The target is a DUF1292 domain-containing protein from Eubacteriales, possibly just one domain of it. The binder is a 125-residue nanobody.

Target sequence: MDGGIVMEHNPLMSFNDGLEITYSDLKHNNGEDYIILYFEKPNGKESGFNSAKLKYPGNTFSEVNGFNESEMEELMKHAAKTAPLALEFSKEDSVAEV

Starting nanobody: EVQLQASGGGFVQPGGSLRLSCAASGYTSGTYYIGWFRQAPGKEREFVSAILLLDGDYTYYADSVKGRFTISRDNSKNTVYLQMNSLRAEDTATYYCAPLRRLKYIGELEGEDYWGQGTQVTVSS

Computed backbone of the complex, before any changes:
């Protein structure tokens, strides 16, 4: 039995400052296809990680921990460029075999 | 038709720097990343870094190289670079570049016959 916590964290990009962005498998709700982007970054000195989730389409952040407003604006810039591709990747995976 | 040629390797002292180049004549429609890999004698090939072929510099780094290596590409998009700083003995390996569709399936690339020649990096005092 896996813990279930990493099954939907597909790699997308990471940065030298420690920010990592991953995406979920394709999800369905009320006829809508969507994904969740996950943002995680070590919070610098000696504590844990900042984190956030973004639902795409719709660009709704949730479960935001540690990121300030300026950082959230940067996360949105990254999502604007990459989330459409991540959605396409997730659609391809929903009908593909490994 | 896609030809990826890695170059720029050499001998360097610990703490030194090298810049590798990966030149391609073109990309297939199925390529979304260009990735760097390395293989030391007696070890499995390992992923180093990748750059996503979108407008902008969107990257991915293995934990072992974060903060020391930087992947980039020129404006013509014909050449991808790997700037390697703060080199250590454990960075000694043959370095390869390859086209990638997805990062998710990097572990399934072993045994594929599209690895080019590679370029040797030796870090030794």
């Amino acid at each position: 039995m896996d813990g279930g916590i990493v099954m939907e964290h597909n790699p997308l990009m990471s940065f030298n400052d420690g920010l990592e962005i991953t995406y979920s498998d394709l999800k369905h709700n009320n006829g809508e296809d969507y994904i969740i982007l996950y943002f995680e970054k070590p919070n610098g000195k000696e504590s844990g990680f900042n984190s956030a989730k973004l639902k795409y389409p719709g660009n709704t952040f949730s479960e935001v921990n540690g990121f300030n407003e300026s950082e959230m604006e940067e996360l949105m810039k990254h999502a604007a460029k990459t989330a459409p591709l991540a959605l396409e990747f997730s659609k391809e995976d929903s009908v593909a075999e490994v | 038709e896609v030809q990826l040629q890695a170059s720029g390797g050499g001998f360097v002292q610990p703490g030194g720097s090298l810049r590798l180049s990966c030149a391609a004549s073109g990309y297939t429609s199925g390529t979304y990343y260009i990735g760097w890999f390395r293989q030391a004698p007696g070890k499995e090939r390992e992923f180093v870094s990748a750059i996503l072929l979108l407008d902008g510099d969107y990257t991915y780094y293995a934990d072992s190289v974060k903060g020391r290596f930087t992947i980039s590409r020129d404006n013509s998009k014909n050449t991808v670079y790997l700037q390697m700083n703060s080199l250590r003995a454990e960075d000694t390996a043959t370095y390869y570049c390859a086209p990638l569709r997805r990062l998710k399936y990097i572990g399934e690339l072993e045994g594929e016959d599209y690895w080019g020649q590679g370029t040797q990096v030796t870090v030794s005092s």

The target's site combines strand residues Asn10 to Phe15 with a helical surface that has basic Lys81, hydrophobic Leu85 and Phe89, and acidic Glu88, Glu92 and Asp93. Numbering is sequential along each chain and follows no antibody scheme.

All structures and outcomes here are computed, not measured. Each trial alters the incumbent, the best design so far, and is compared with it.

## Trial 1: Y33F, R101G

The binder's Tyr33, in CDR1, hydrogen-bonds to the backbone of target Leu12, while its Arg101, in CDR3, forms a salt bridge with target Glu92. Is predicted binding preserved with Y33F and R101G?

No, it is greatly reduced, and no reliable complex emerges. Removing the hydroxyl or the positive charge could each be responsible.

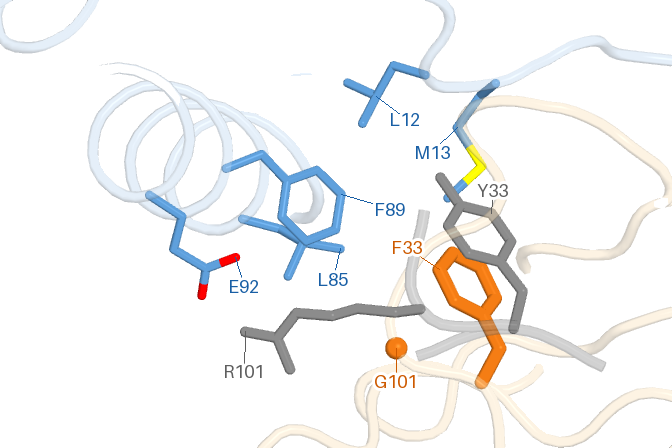
Y33F and R101G near target Leu12, Phe89 and Glu92, with old side chains gray, new ones orange and target residues blue. Dashes in these pictures mark polar contacts in a single prediction; the text goes by what most predictions agree on, which may be fewer bonds.

## Trial 2: Y105S

In CDR3, the binder's Tyr105 hydrogen-bonds to target Asp93. Does Y105S help or hurt?

It hurts predicted binding. Ser105 makes no lasting contact, probably because its hydroxyl cannot reach as far. Binder Arg102 also loses its hydrogen bond to target Tyr23, and a new salt bridge from binder Asp55 to target Lys81 does not compensate.

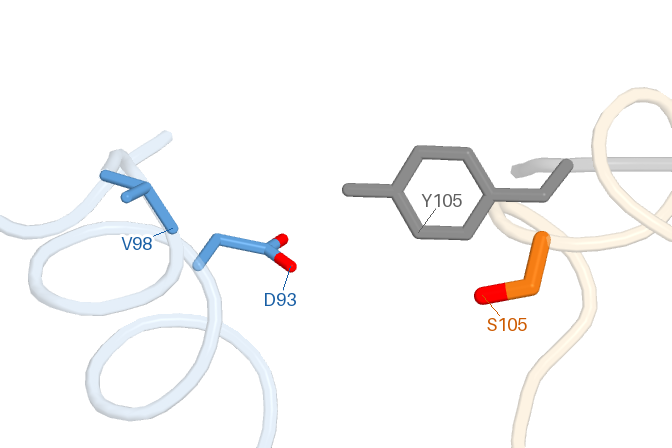
Y105S with target Asp93 and Val98.

## Trial 3: Y32V

The binder's Tyr32, in CDR1, rests against target Leu85 and Phe89. Is the Y32V variant expected to bind less or more avidly than the incumbent?

More avidly, and it becomes the incumbent. Val32 keeps both contacts. Binder Leu52 leaves target Leu85, but binder Asp55, Tyr58 and Lys66 gain polar links to target Lys81, His78 and Glu20, respectively. A compact hydrophobic side chain may let the nanobody settle more closely.

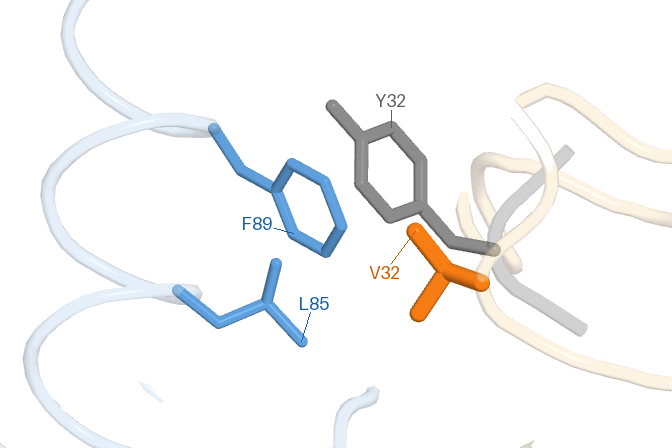
Y32V with target Leu85 and Phe89.

## Trial 4: Y58H, R101K, Y105L

The binder's Tyr58, in CDR2, lies against target Met13, Phe15, His78, Lys81 and Thr82. Its Arg101 now pairs with target Glu88 and Glu92 and touches Phe89, and its Tyr105 bonds to target Asp93. What's the verdict on Y58H, R101K and Y105L?

Strongly unfavourable, with much weaker predicted binding and no dependable placement. A smaller ring, a different cation and a lost hydroxyl arrive together, so blame cannot be assigned.

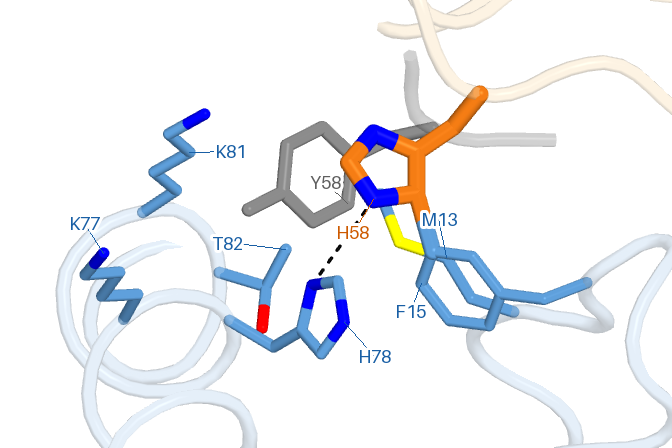
Y58H with target Met13, Phe15, His78, Lys81 and Thr82.

## Trial 5: R101G

The binder's Arg101 bridges target Glu88 and Glu92 beside Phe89. Is it true that R101G alone would leave binding unaffected?

No, predicted binding would drop sharply, leaving the complex ill-defined. Glycine offers neither charge for the glutamates nor surface for the ring, and it may loosen CDR3.

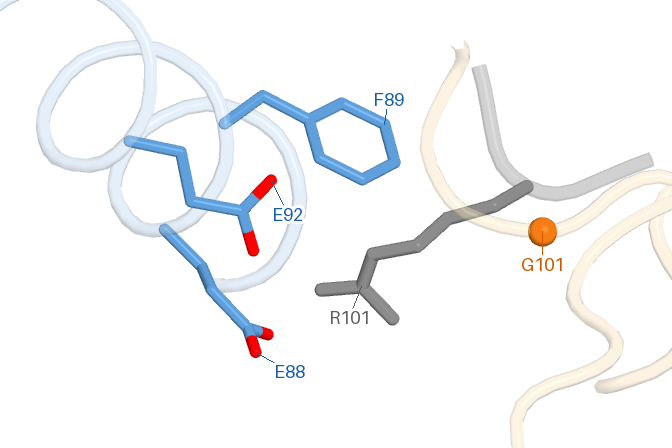
R101G, overlaid on the earlier design's pose, with target Glu88, Phe89 and Glu92.

## Trial 6: V32Y, R102N, D113G

The binder's Val32 touches target Leu85 and Phe89. In CDR3, its Arg102 engages target Tyr23, Phe89, Glu92 and Asp93, while its Asp113 has no regular partner. Is predicted binding preserved with V32Y, R102N and D113G?

No, it is reduced. Tyr32 keeps both contacts, Asn102 retains only target Phe89, and Gly113 makes none. Binder Arg101 also slips off that ring. Restoring tyrosine plausibly contributes, given trial 3, but no substitution is isolated here.

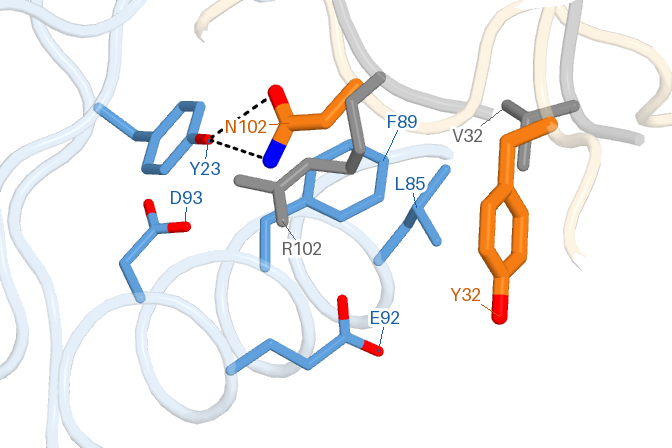
R102N and V32Y with target Tyr23, Leu85, Phe89, Glu92 and Asp93.

## Trial 7: Y33T, R101F, R102H

The binder's Tyr33 contacts target Leu12 and Met13, and its Arg101 and Arg102 form salt bridges with the acidic helix. Do Y33T, R101F and R102H help or hurt?

They hurt predicted binding badly, and the nanobody's position becomes uncertain. Threonine probably cannot reach the target backbone, and neither new ring supplies a dependable positive charge.

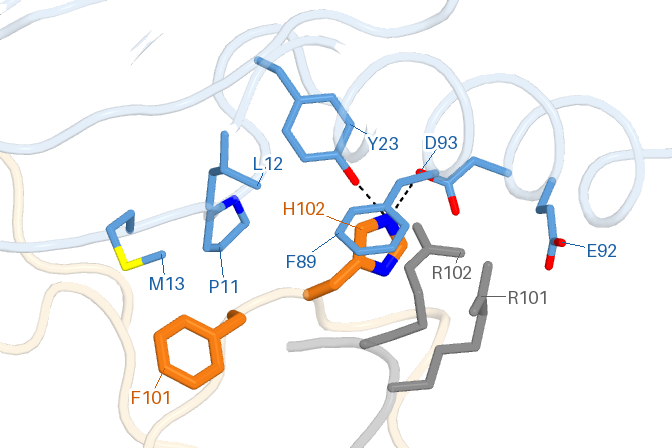
R102H and R101F with target Tyr23, Phe89, Glu92 and Asp93.

## Trial 8: T59M, R102L, L103H

The binder's Thr59, in CDR2, hydrogen-bonds to the backbone of target Ser14. Its Arg102 pairs with target Glu92 and Asp93, and its Leu103 covers target Pro11 and Leu12. Should T59M, R102L and L103H make it bind less or more avidly?

Far less avidly, by prediction, with no convincing arrangement. Methionine lacks threonine's hydroxyl, leucine lacks arginine's charge, and histidine brings polarity to a hydrophobic contact. Any of these could matter.

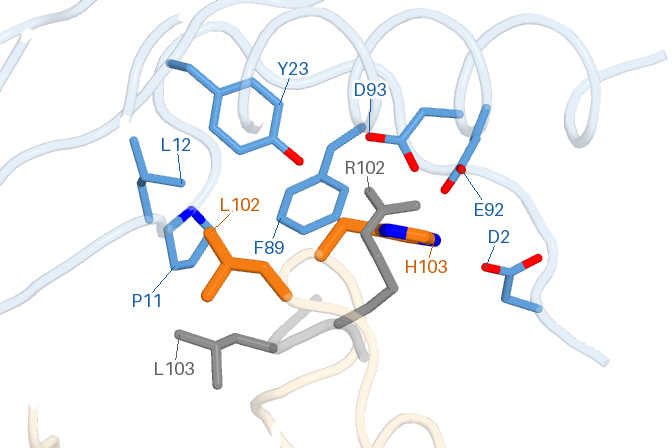
R102L and L103H with target Pro11, Leu12, Glu92 and Asp93.

## Trial 9: V32Y, Y33A, R101K

The binder's Val32 meets target Leu85 and Phe89, its Tyr33 bonds to target Leu12, and its Arg101 pairs with target Glu88 and Glu92. What's the verdict on V32Y, Y33A and R101K?

Very unfavourable: modelled binding is much weaker and the docking unresolved. Alanine removes a hydrogen bond, and lysine may not span two glutamates as arginine does, though their effects cannot be separated.

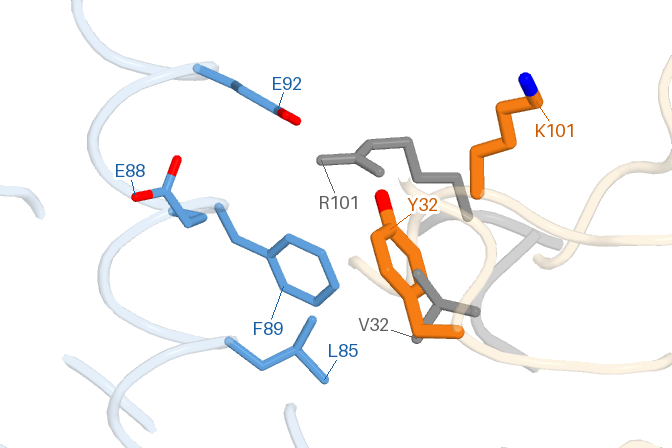
V32Y and R101K with target Leu85, Glu88, Phe89 and Glu92.

## Trial 10: L100I, R102N

The binder's Leu100, in CDR3, has no persistent target contact, whereas its Arg102 engages target Tyr23, Phe89, Glu92 and Asp93. Is it true that L100I and R102N would leave binding unaffected?

No, predicted binding would rise, and both carry forward in the new incumbent. Ile100 stays clear of the target, and Asn102 keeps only target Phe89. The contacts do not explain the gain, but the salt bridges of Arg102 appear dispensable in this combination.

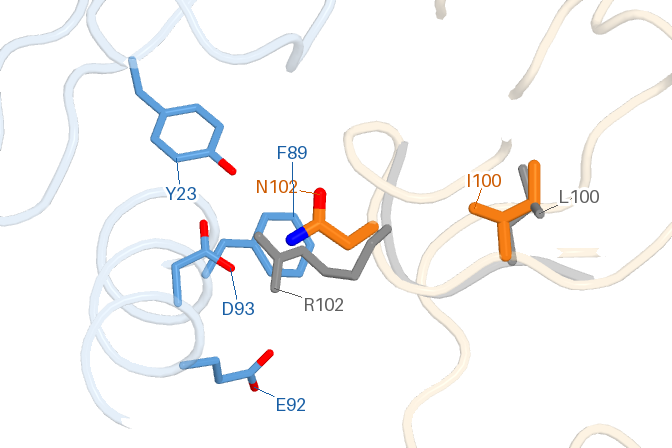
R102N and L100I with target Tyr23, Phe89, Glu92 and Asp93.

## Trial 11: Y33F

The binder's Tyr33 hydrogen-bonds to the backbone of target Leu12 and touches Met13 and Phe89. Is predicted binding preserved in the Y33F variant?

No, it is severely reduced, with no trustworthy complex. Only the hydroxyl is removed, which suggests that its bond to the target backbone anchors the interface.

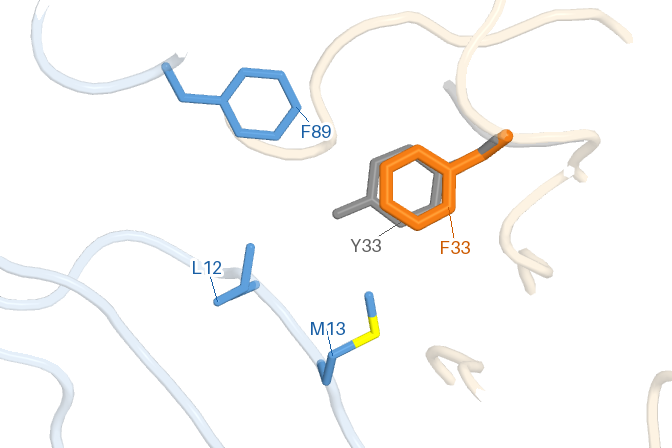
Y33F with target Leu12, Met13 and Phe89.

## Trial 12: N102F

The binder's Asn102 sits against target Phe89. Does N102F help or hurt?

It hurts predicted binding greatly, and no clear binding mode remains. Since arginine also fits here, size alone is an unlikely cause. A rigid, nonpolar ring may be ill-suited to a spot beside target Asp93.

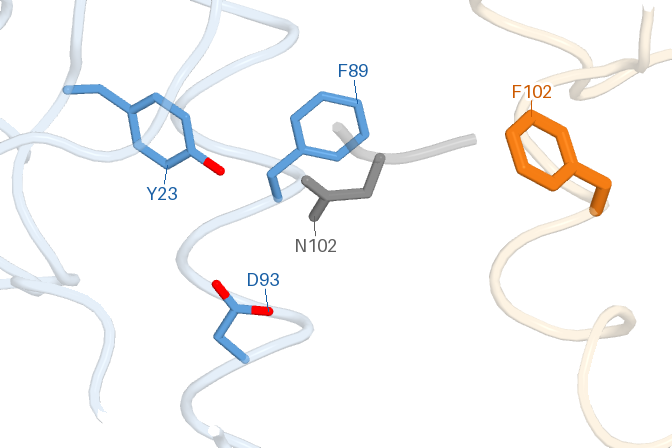
N102F, overlaid on the earlier design's pose, with target Tyr23, Phe89 and Asp93.

## Trial 13: V32Y, G111K

The binder's Val32 contacts target Leu85 and Phe89, while its Gly111, in CDR3, has no stable contact. With V32Y and G111K, is binding expected to be less or more avid?

Less avid. Tyr32 touches the same pair and Lys111 finds no partner, but binder Asp55 and Arg101 lose their packing against target Lys81 and Phe89, respectively. The Arg101 loss echoes trial 6, hinting that tyrosine crowds this patch.

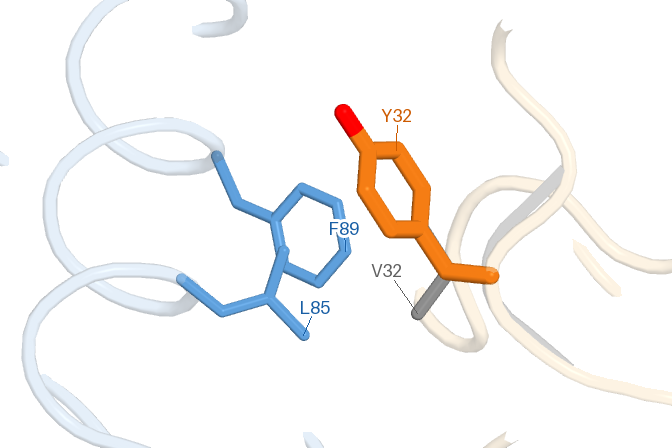
V32Y with target Leu85 and Phe89.

## Trial 14: D55N, R101K

The binder's Asp55, in CDR2, forms a salt bridge with target Lys81, and its Arg101 does so with target Glu88 and Glu92. What's the verdict on D55N and R101K?

Unfavourable, with far weaker computed binding and no settled orientation. Asparagine gives up a charge, and lysine lacks arginine's flat, multiply hydrogen-bonding tip. Either seemingly mild change could be costly.

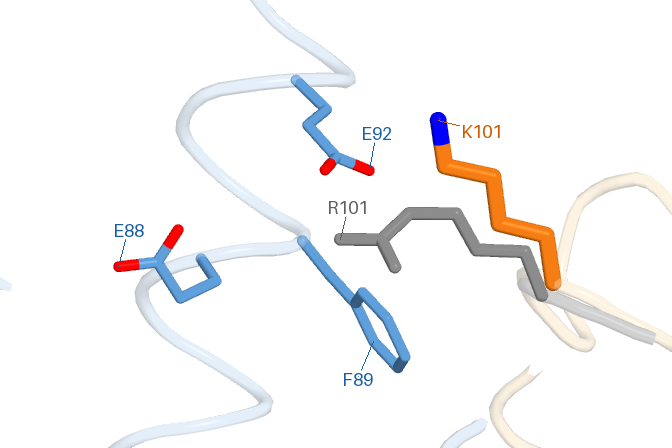
R101K with target Glu88, Phe89 and Glu92.

## Trial 15: K104V

In CDR3, the binder's Lys104 hydrogen-bonds to target Asn10 and forms salt bridges with Asp25 and Asp93. Is it true that K104V would leave binding unaffected?

No, predicted binding would fall steeply, and the complex cannot be placed reliably. Short, uncharged valine presumably cannot tie these polar residues together.

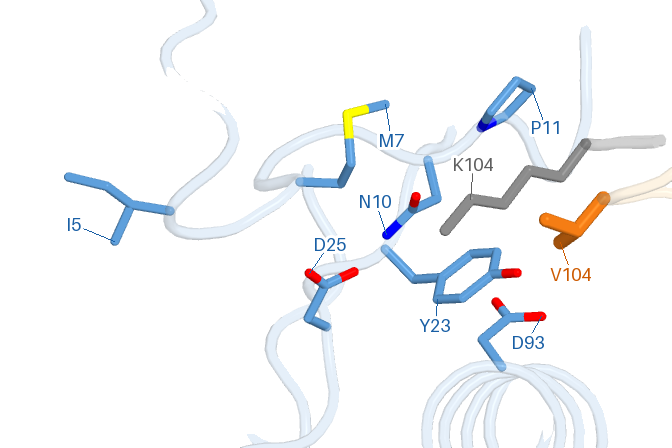
K104V with target Asn10, Asp25 and Asp93.

## Trial 16: V32Y, R101L

The binder's Val32 and Arg101 both touch target Phe89, and Arg101 also pairs with target Glu88 and Glu92. Is predicted binding preserved with V32Y and R101L?

No, it is drastically reduced, with no credible docking. Leucine cannot form salt bridges and is the likelier main cause, since other variants with Tyr32 still dock.

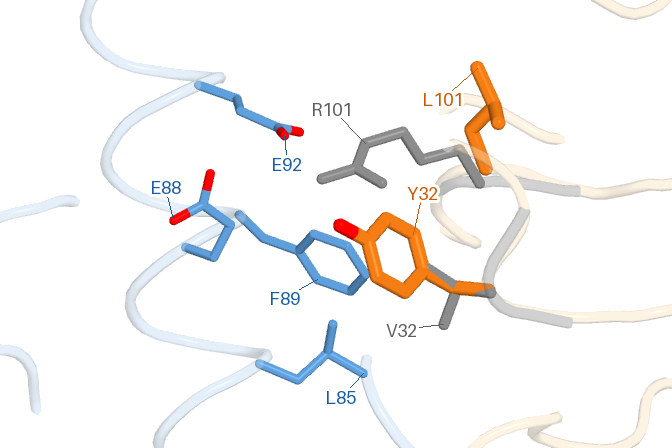
V32Y and R101L with target Leu85, Glu88, Phe89 and Glu92.

## Trial 17: V32D

The binder's Val32 nestles against target Leu85 and Phe89. Does V32D help or hurt?

It hurts predicted binding severely, leaving the interface undefined. Aspartate is similar in size, so the likely problem is pressing a charge against a hydrophobic patch on an acidic helix.

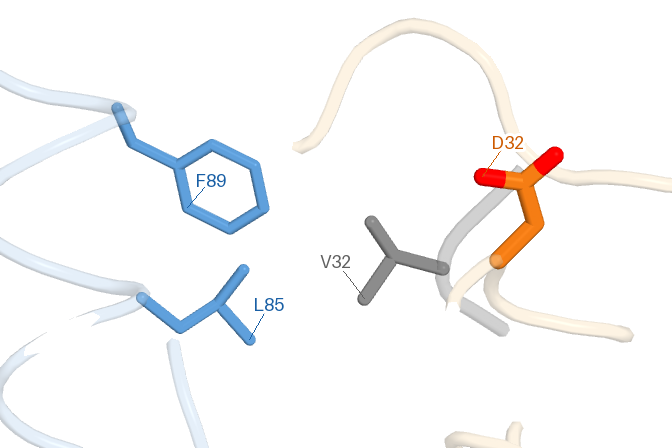
V32D, overlaid on the earlier design's pose, with target Leu85 and Phe89.

## Trial 18: G56P, G107E, G111K

The binder's Gly56, in CDR2, and its Gly107 and Gly111, in CDR3, make no sustained target contact. Should G56P, G107E and G111K make it bind less or more avidly?

More avidly, by prediction, and all three join the incumbent. The new residues also stay off the target, so contacts offer no explanation. Replacing flexible glycines may steady the loops, but no single substitution can be credited.

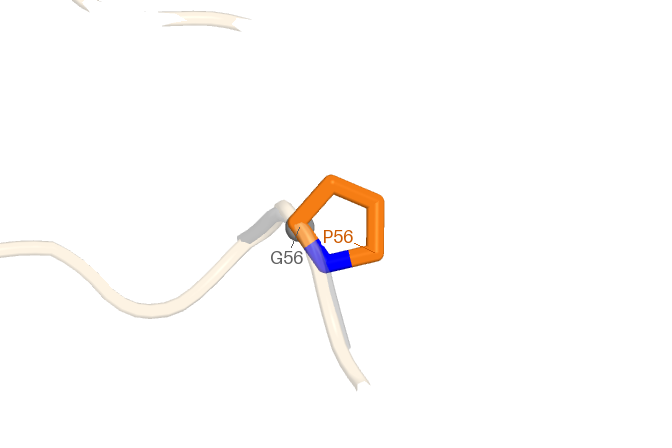
G56P, with no target residue near enough to be drawn.

## Trial 19: D55S, R101D

The binder's Asp55 pairs with target Lys81, and its Arg101 with target Glu88 and Glu92. What's the verdict on D55S and R101D?

Markedly unfavourable, with much weaker predicted binding. Ser55 only grazes target Lys81, and Asp101 merely brushes target Phe89. Both positions lose their salt bridges, and the reversed charge probably repels the glutamates.

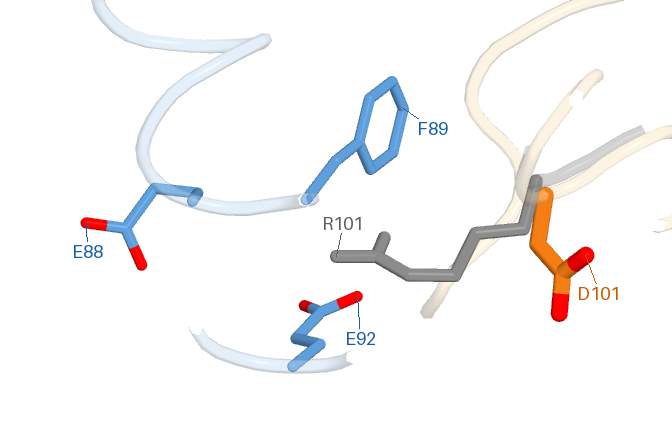
R101D with target Glu88, Phe89 and Glu92.

## What the target wants

The best design comes from trial 18 and carries Y32V, G56P, L100I, R102N, G107E and G111K. It is predicted to bind far better than the start, with a confidently modelled interface.

Final nanobody: EVQLQASGGGFVQPGGSLRLSCAASGYTSGTVYIGWFRQAPGKEREFVSAILLLDPDYTYYADSVKGRFTISRDNSKNTVYLQMNSLRAEDTATYYCAPIRNLKYIEELEKEDYWGQGTQVTVSS

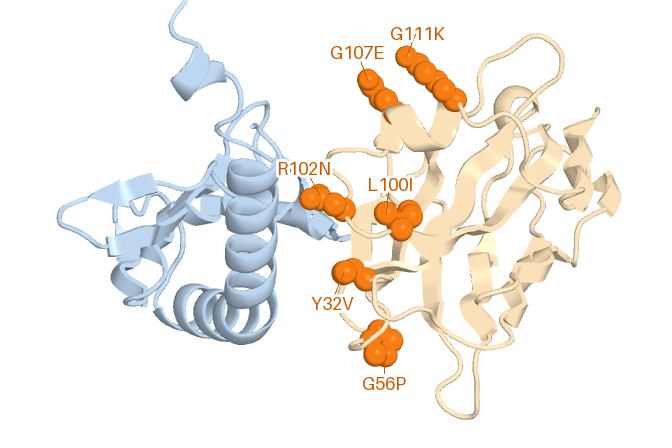
The final complex, with the target pale blue, the binder pale orange and side chains that differ from the start as orange spheres.

Along the target's strand, the predictions favor binder Tyr33, whose hydroxyl reaches the Leu12 backbone. Binder Tyr58, Thr59, Tyr60, Tyr61 and Leu103 add packing and hydrogen bonds from target Pro11 to Asn16, though none was changed alone.

Toward the target's acidic residues, they favor long side chains on the binder: Arg101 for Glu88 and Glu92, Lys104 for Asp25 and Asp93, and Tyr105 to hydrogen-bond with Asp93. Against target Leu85 and Phe89, they favor compact, hydrophobic valine at binder position 32. Polar asparagine serves at binder position 102, and binder Asp55 complements target Lys81, although neither benefit was isolated.

The predictions argue against aspartate or a return to tyrosine at binder position 32, phenylalanine at 33 or 102, valine at 104 and serine at 105. Every variant that replaces binder Arg101 fares far worse, even those keeping its charge with lysine.